Q: The target is a bacterial molybdopterin cofactor biosynthesis MoaD-related C-terminal domain-containing protein.

Target sequence: MIETITRELRGLPEWVLREYFTKLGGLPQPDGSYAGDGWQARLIQQPDLKRGGMTFCVYRLEFSGEQDVLRVVWPQFELKILRPGG

Starting minibinder: SESSLSFSSKENFKFILDVLKQIKAKTTDPKVKEFIDNIIKMIENFKDEEKAERILSSIYRVLKAYLKNGGDEEPKDVLVRILSIFLDILDEEQ

Predicted complex (target, then binder):
Amino acid sequence: MIETITRELRGLPEWVLREYFTKLGGLPQPDGSYAGDGWQARLIQQPDLKRGGMTFCVYRLEFSGEQDVLRVVWPQFELKILRPGG
Amino acid sequence: SESSLSFSSKENFKFILDVLKQIKAKTTDPKVKEFIDNIIKMIENFKDEEKAERILSSIYRVLKAYLKNGGDEEPKDVLVRILSIFLDILDEEQ
């Protein structure tokens, strides 16, 4: 069963996100997504966020895959993007 | 980073800049250098006095932990955490 996890990622540069995908074993695809064994990640650029006189990039992440694969891979990625207070 | 900041926040500001500049000097990746420069600009240009003290305190703790672990963490991961501190505190205004 294929599931999709969607998140809004604020402030993270695209090159950082690509390195995170690569560390999970993802390879870049012709359409700009990253694909690993049983999973795929796609970044959709959103309007920039403006706060406190600063501008932050924003991406919508669509992280999809087989349910059993996501149970292993998603927590590893989520750890990199978590915001528990730092 | 104005004269209205508490003494401890001025010390945190100095420490944070020193550590970020040390990380910048050690890295060869121009993308990481640029990310560090952007973080420094954000810290230097932040105007809200109350939020600045909270931001500086939180960043200080992140960088102290980084140094306590011998700088083993990749710089981009530390910088991501610093960025999230800014966004978390700025988002409190909705």
């Amino acid at each position: 069963m294929i599931e999709t996890i969607t998140r809004e990622l604020r402030g993270l540069p695209e090159w950082v996100l690509r390195e995170y995908f690569t560390k999970l074993g993802g390879l870049p695809q012709p359409d700009g997504s990253y694909a690993g064994d049983g999973w795929q990640a796609r970044l959709i650029q959103q309007p920039d966020l403006k706060r406190g006189g600063m501008t932050f990039c924003v991406y919508r992440l669509e992280f999809s895959g087989e349910q059993d694969v996501l149970r292993v891979v998603w927590p590893q990625f989520e750890l990199k993007i978590l915001r528990p207070g730092g | 980073s104005e004269s209205s900041l508490s003494f401890s926040s001025k010390e945190n500001f100095k420490f944070i800049l020193d550590v970020l500049k040390q990380i910048k000097a050690k890295t060869t990746d121009p993308k990481v250098k640029e990310f560090i420069d952007n973080i420094i600009k954000m810290i230097e240009n932040f105007k809200d006095e109350e939020k600045a003290e909270r931001i500086l305190s939180s960043i200080y703790r992140v960088l102290k932990a980084y140094l306590k672990n011998g700088g083993d963490e990749e710089p981009k991961d530390v910088l991501v955490r610093i960025l999230s501190i800014f966004l978390d505190i700025l988002d409190e205004e909705q």

A: All structures and outcomes here are computed, not measured, with each effect inferred by comparing predicted interfaces.

Q: Does Lys31→Asn/Leu83→Met make this binder stickier to the target?

A: Yes, it is predicted to be stickier. In the binder's second helix, Asn31 lies against target Trp15, as lysine does. In the fourth, Met83 keeps leucine's contacts with target Gly11 and Phe56, and the binder's terminal Gln94 now reaches target Arg51. Flexible methionine may fit its site better, but neither substitution can be credited alone. Both enter the parent sequence, the best design so far.

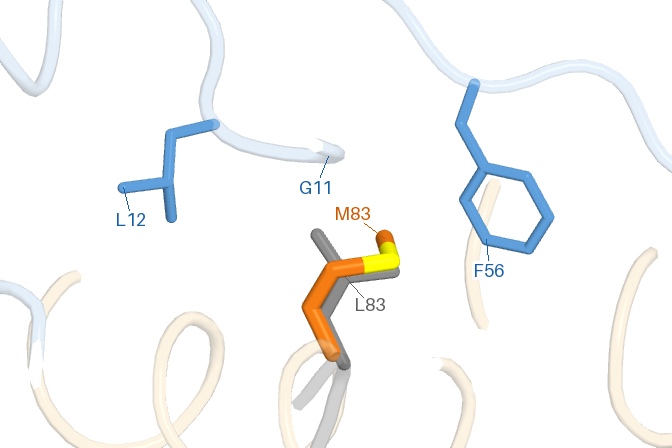
Leu83→Met beside target Gly11, Leu12 and Phe56, with the old side chain gray, the new one orange and target residues blue. These views use one predicted model apiece and draw its polar contacts as dashes; the text counts only contacts that most of the models share.

Q: If you tried Phe35→Trp in the binder, what would you anticipate for binding?

A: Essentially no change in the prediction. Either ring at this second-helix position covers target Pro13, Trp15 and Val16. This nonpolar patch seems to accept the larger aromatic without offering it a new partner. The parent sequence keeps Phe35.

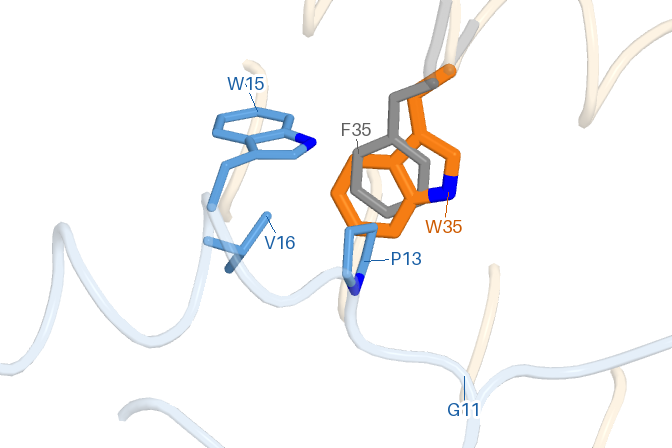
Phe35→Trp with target Pro13, Trp15 and Val16.

Q: Relative to the parent sequence, would Asp88→Glu be expected to raise or lower binding?

A: Neither; it would likely leave binding unchanged. Asp88, in the fourth helix, forms a salt bridge with target Arg83 and touches Pro84. The longer glutamate loses that bridge and only grazes target Pro84 and Gly85, which suggests the bridge contributes little. Asp88 stays.

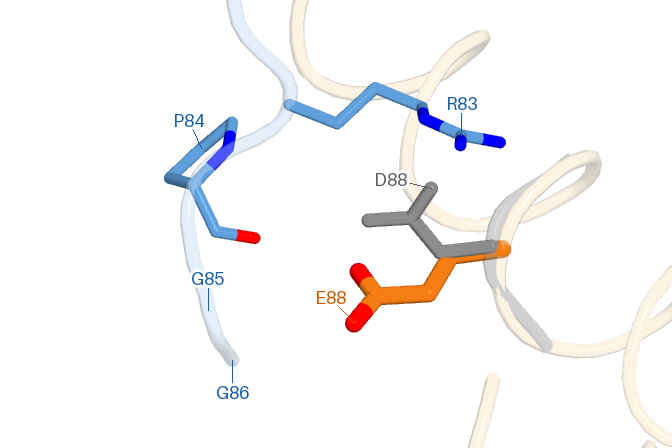
Asp88→Glu with target Arg83, Pro84 and Gly85.

Q: Does binding rise after Val80→Ile/Leu87→Ala?

A: No, predicted binding falls sharply. In the parent sequence's fourth helix, Val80 meets target Leu12, and Leu87 rests against target Arg10 and Phe56. The variant cannot be placed reliably on the target, so its contacts are unknown. Trimming leucine to alanine plausibly removes important nonpolar surface, though isoleucine may share the blame. Both are dropped.

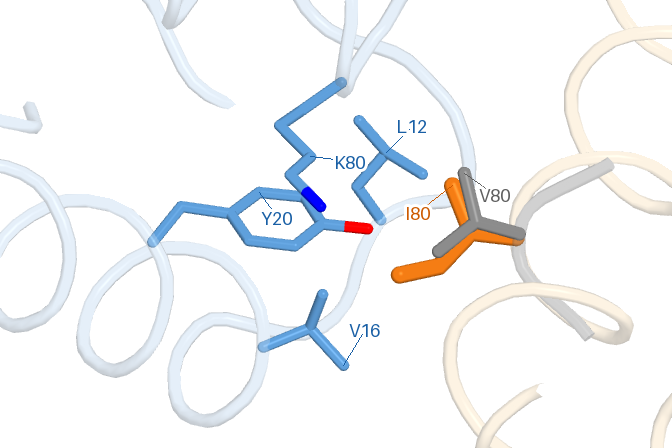
Val80→Ile with target Leu12, Val16, Tyr20 and Lys80.

Q: Is the Lys76→Phe variant a stronger binder?

A: No, it is modelled as weaker. Lys76, in the fourth helix, lays its chain along target Trp15, Glu19 and Tyr20 and forms a salt bridge with Glu19. Phenylalanine touches the same residues but cannot pair with the acid. That loss apparently outweighs the relief of like-charge pairings, binder Lys76 with target Lys23 and binder Asp29 with target Glu19. Lys76 stays.

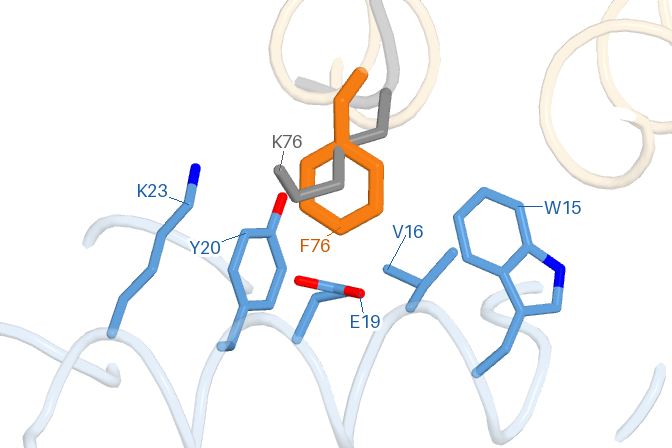
Lys76→Phe with target Trp15, Glu19, Tyr20 and Lys23.

Q: Which bin does Asn31→Asp/Asp88→Phe belong in: stronger binder, weaker binder or no change?

A: Weaker binder, by prediction. Asp31 still touches target Trp15, while Phe88 keeps the contact with target Pro84 and loses Arg83. Glutamate gives up the same salt bridge at no apparent cost, so the broken bridge is an unconvincing explanation by itself. The new charge at 31 or the ring at 88 could be responsible. Neither is kept.

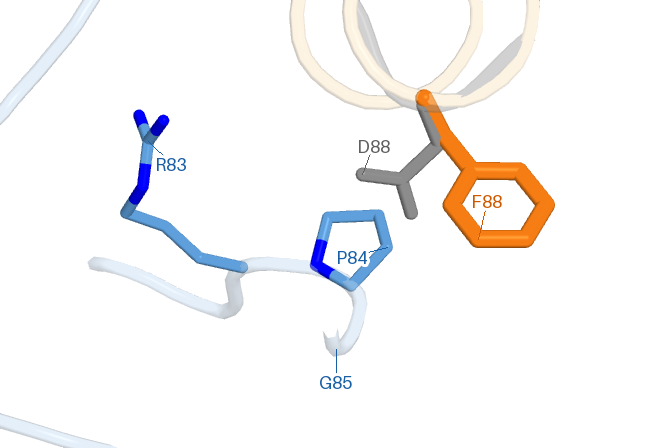
Asp88→Phe with target Arg83, Pro84 and Gly85.

Q: Does Val80→Trp make the binder stickier?

A: No, it is computed to be about equally sticky. Valine touches target Leu12, whereas tryptophan also reaches Gly11, Ile81 and Arg83 and hydrogen-bonds to the backbone of target Lys80. Elsewhere, binder Lys76, Arg81 and Phe86 pick up target Val16, Pro84 and Phe56, respectively. The contacts do not explain why this broader footprint brings no gain. Val80 remains.

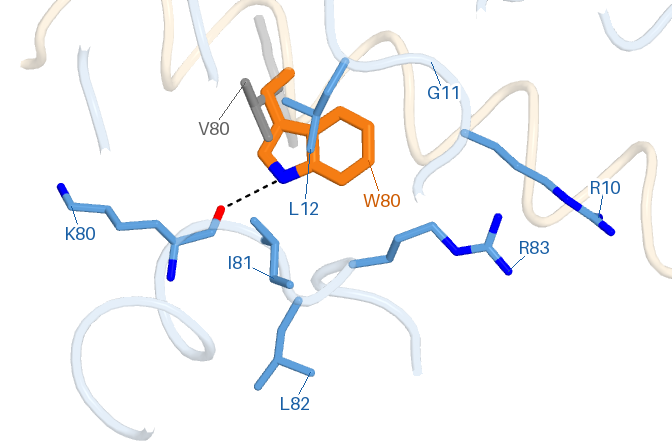
Val80→Trp with target Gly11, Leu12, Lys80, Ile81 and Arg83.

Q: What would you anticipate from Phe35→Ala/Met42→Leu?

A: A large predicted decline. Alanine cannot reach target Pro13, Trp15 and Val16, which the ring covers. Further along the second helix, Leu42 keeps methionine's contact with target Met54 but loses Phe56. Binder Met83 and Gln94 also lose target Gly11 and Arg51, while binder Ser84 and Phe86 gain Pro84 and Phe56. Uncovering the nonpolar patch is a likely cause, though the substitutions are not separated. Both are discarded.

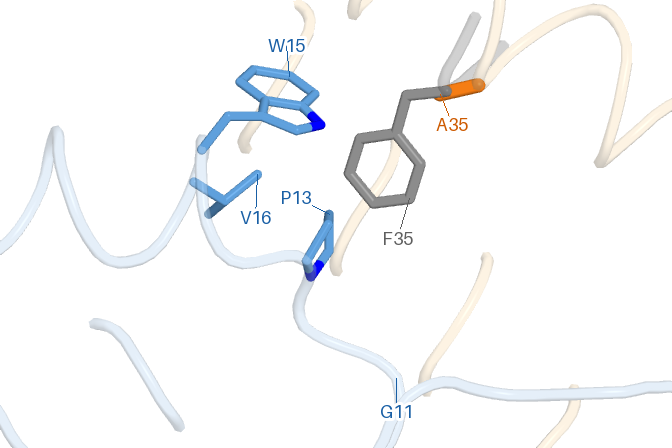
Phe35→Ala with target Pro13, Trp15 and Val16.

Q: Would Glu74→Asp/Leu87→Ala be expected to raise or lower binding?

A: Lower it, most likely, and by a lot. Asp74, in a binder loop, keeps the salt bridge to target Lys23 and no longer sits near the like-charged Glu19. Ala87, however, loses target Phe56 and scarcely reaches Arg10. Binder Phe86 gains Phe56, and binder Lys76 loses Tyr20. Both designs containing Ala87 fare badly, which points to a need for leucine's bulk without isolating it. The parent sequence stands.

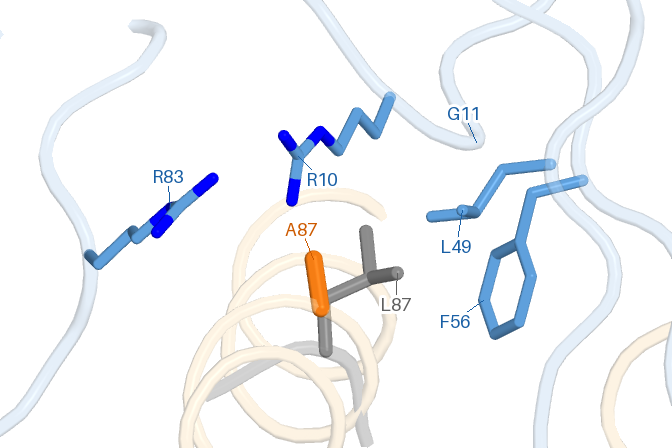
Leu87→Ala with target Arg10, Gly11 and Phe56.

Q: Does binding rise after Asp29→Met/Asp77→Leu?

A: No, it drops steeply in the prediction. Met29, in a binder loop, removes a negative charge near target Glu19 and makes no lasting contact. Leu77, in the fourth helix, forfeits aspartate's hydrogen bond to target Tyr20 and salt bridge to target Lys80. Binder Phe35 and Lys76 also lose Val16 and Tyr20, although Phe86 gains Phe56. Losing the polar anchor at 77 seems the likelier cause. Neither substitution is retained.

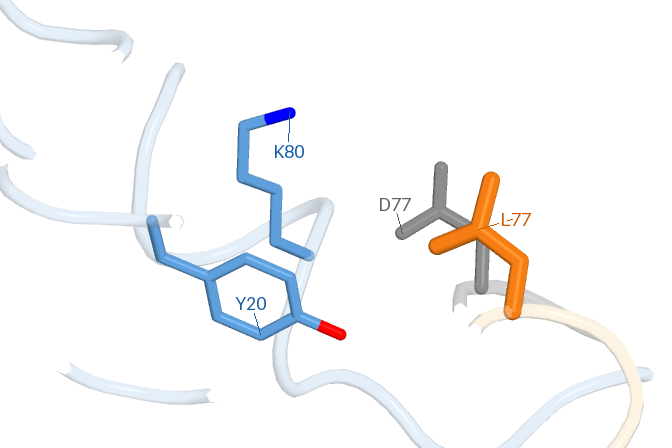
Asp77→Leu with target Tyr20 and Lys80.

Q: Is the Asp29→Ser variant a stronger binder?

A: Yes, it is predicted to be stronger. Serine makes no persistent target contact, so the benefit probably comes from removing the repulsion with target Glu19 while keeping the loop polar. Methionine removes that charge too, but any benefit there may be masked by Leu77. Ser29 joins the parent sequence.

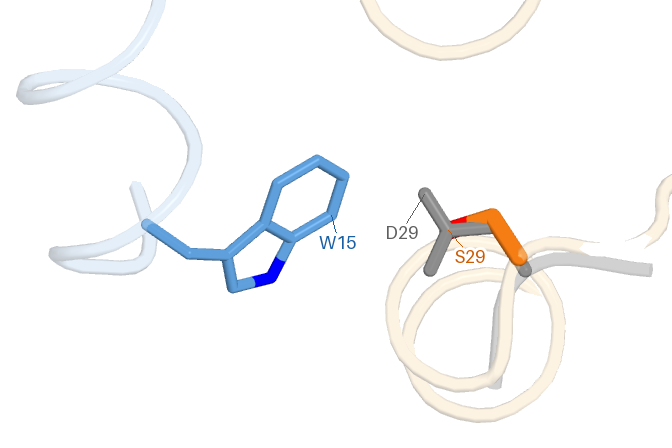
Asp29→Ser near target Trp15.

Q: How would you sort Phe35→Trp/Phe46→Leu: stronger, weaker or no change?

A: Stronger, according to the prediction. Trp35 covers the same target Pro13, Trp15 and Val16, and Leu46, in the loop after the second helix, keeps phenylalanine's contact with target Met54. Binder Phe86 gains target Phe56 and Asp88 pairs with target Arg83 again, while binder Val32 loses Trp15. Trp35 alone is neutral in an earlier parent sequence, so the gain may come from Leu46 or from the combination. Both are carried forward.

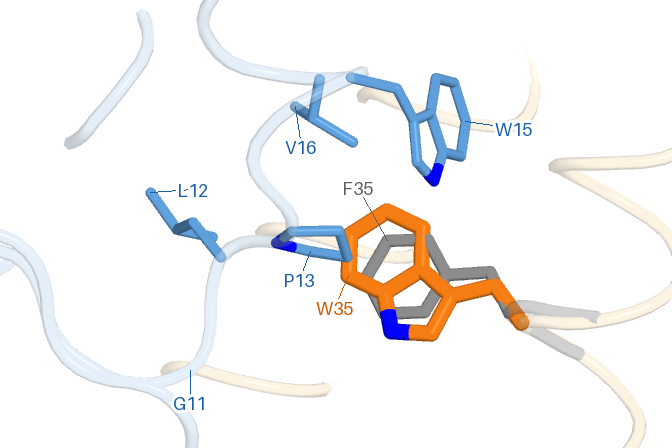
Phe35→Trp with target Gly11, Leu12, Pro13, Trp15 and Val16.

Q: Does Ile23→Met/Ser84→Gly make the binder stickier?

A: No, its predicted stickiness is about the same. Position 23, in the binder's first helix, has no regular target contact with either residue. Ser84, in the fourth, just brushes target Leu82, and glycine gives that up, while binder Val32 regains target Trp15. These marginal contacts appear to matter little. The parent sequence is unchanged.

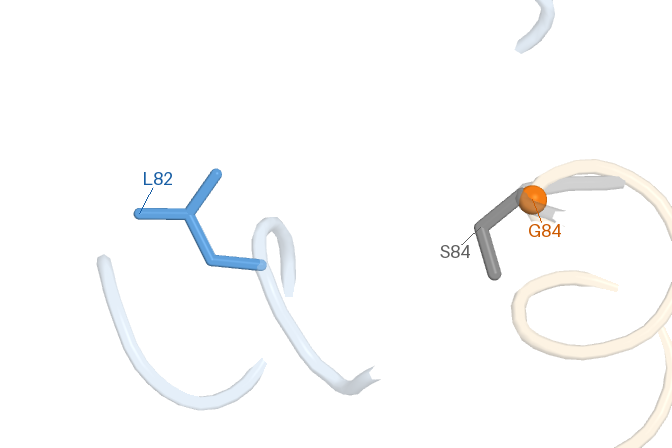
Ser84→Gly near target Leu82.

Q: What would you anticipate from Asn45→Ser?

A: Essentially no change in modelled binding. At the end of the binder's second helix, both small polar residues only skim target Met54, so there is probably little to gain or lose. Asn45 stays.

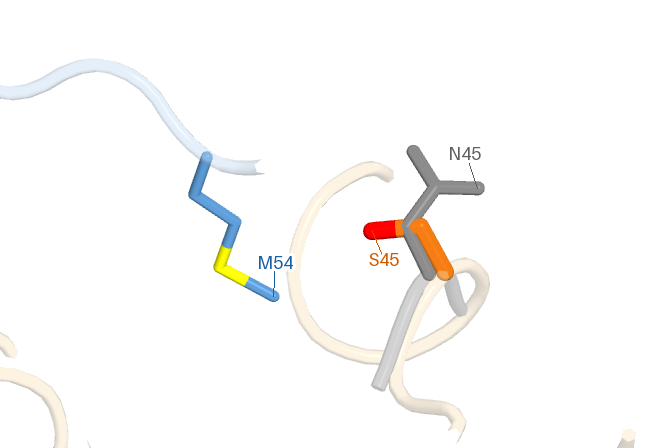
Asn45→Ser near target Met54.

Q: Would Asn69→Ala be expected to raise or lower binding?

A: Neither; binding would likely stay level. Alanine generally suits helices, but this position in the binder's third helix does not consistently touch the target before or after. Asn69 is kept.

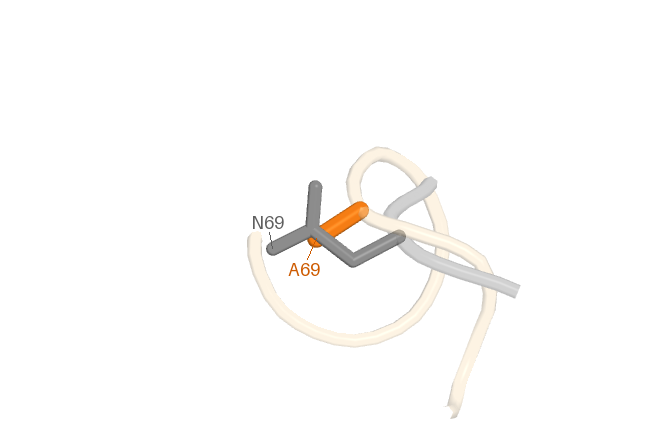
Asn69→Ala, with no target residue close enough to draw.

Q: Does binding rise after Leu67→Val?

A: No, it stays flat in the prediction. This third-helix position is also off the interface, and the smaller, branched side chain apparently leaves the binding face undisturbed. Leu67 remains.

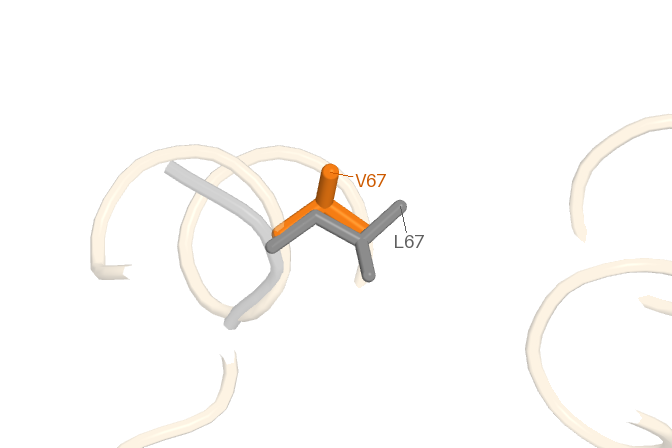
Leu67→Val, with no target residue near enough to show.

Q: Is the Asn31→Lys/Val80→Phe variant a stronger binder?

A: No, it is predicted to be weaker. The restored Lys31 touches target Trp15, as asparagine does. Val80 contacts target Leu12 and Tyr20 in this parent sequence, and phenylalanine trades Tyr20 for Ile81. Binder Lys76 gains target Val16, while Met83 loses Gly11. Since tryptophan is tolerated at 80 in an earlier parent sequence, size alone is a poor explanation, and the charge at 31 may contribute. Both are rejected.

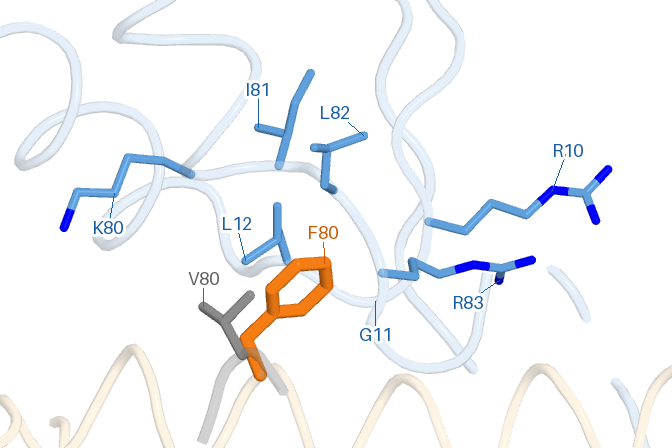
Val80→Phe with target Gly11, Leu12 and Ile81.

Q: Which design is best overall?

A: The one carrying Asp29→Ser/Lys31→Asn/Phe35→Trp/Phe46→Leu/Leu83→Met. It is predicted to bind far better than the starting design, with a confidently modelled interface.

Final sequence: SESSLSFSSKENFKFILDVLKQIKAKTTSPNVKEWIDNIIKMIENLKDEEKAERILSSIYRVLKAYLKNGGDEEPKDVLVRIMSIFLDILDEEQ

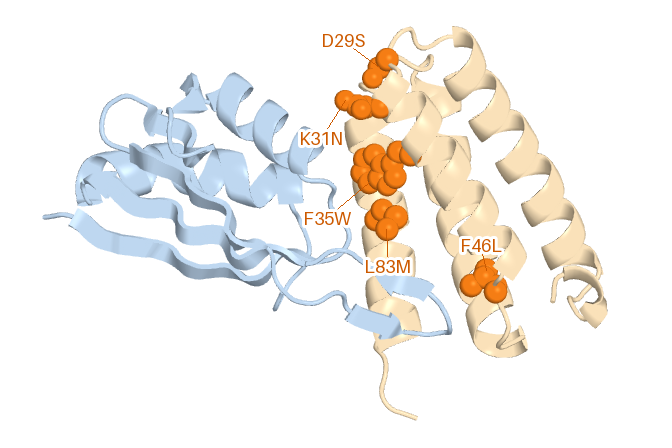
The final complex, with the target pale blue, the binder pale orange and side chains that differ from the start as orange spheres.

Q: What does this target want from a binder?

A: The predictions favor a nonpolar face from the binder's second and fourth helices. That means an aromatic at 35 over target Pro13, Trp15 and Val16, and substantial hydrophobic side chains around target Met54 and Phe56, supplied by Met42, Leu46, Met83, Phe86, Leu87 and Leu90. Valine suffices at 80, against target Leu12 and Tyr20.

Around that face, they favor complementary charges: binder Lys76 for target Glu19, and Asp77 for target Tyr20 and Lys80. Binder Glu74 also pairs with target Lys23, and Asp91 with Arg10 and Arg51, though neither is tested by removing its charge. Neutral polar residues look preferable at 29 and, less certainly, at 31.

They argue against an acid at 29 and against losing the charge at 76. Alanine at 35 or 87 and leucine at 77 also look costly, though each appears only in paired substitutions. Extra bulk at 80 and changes away from the interface bring no predicted gain.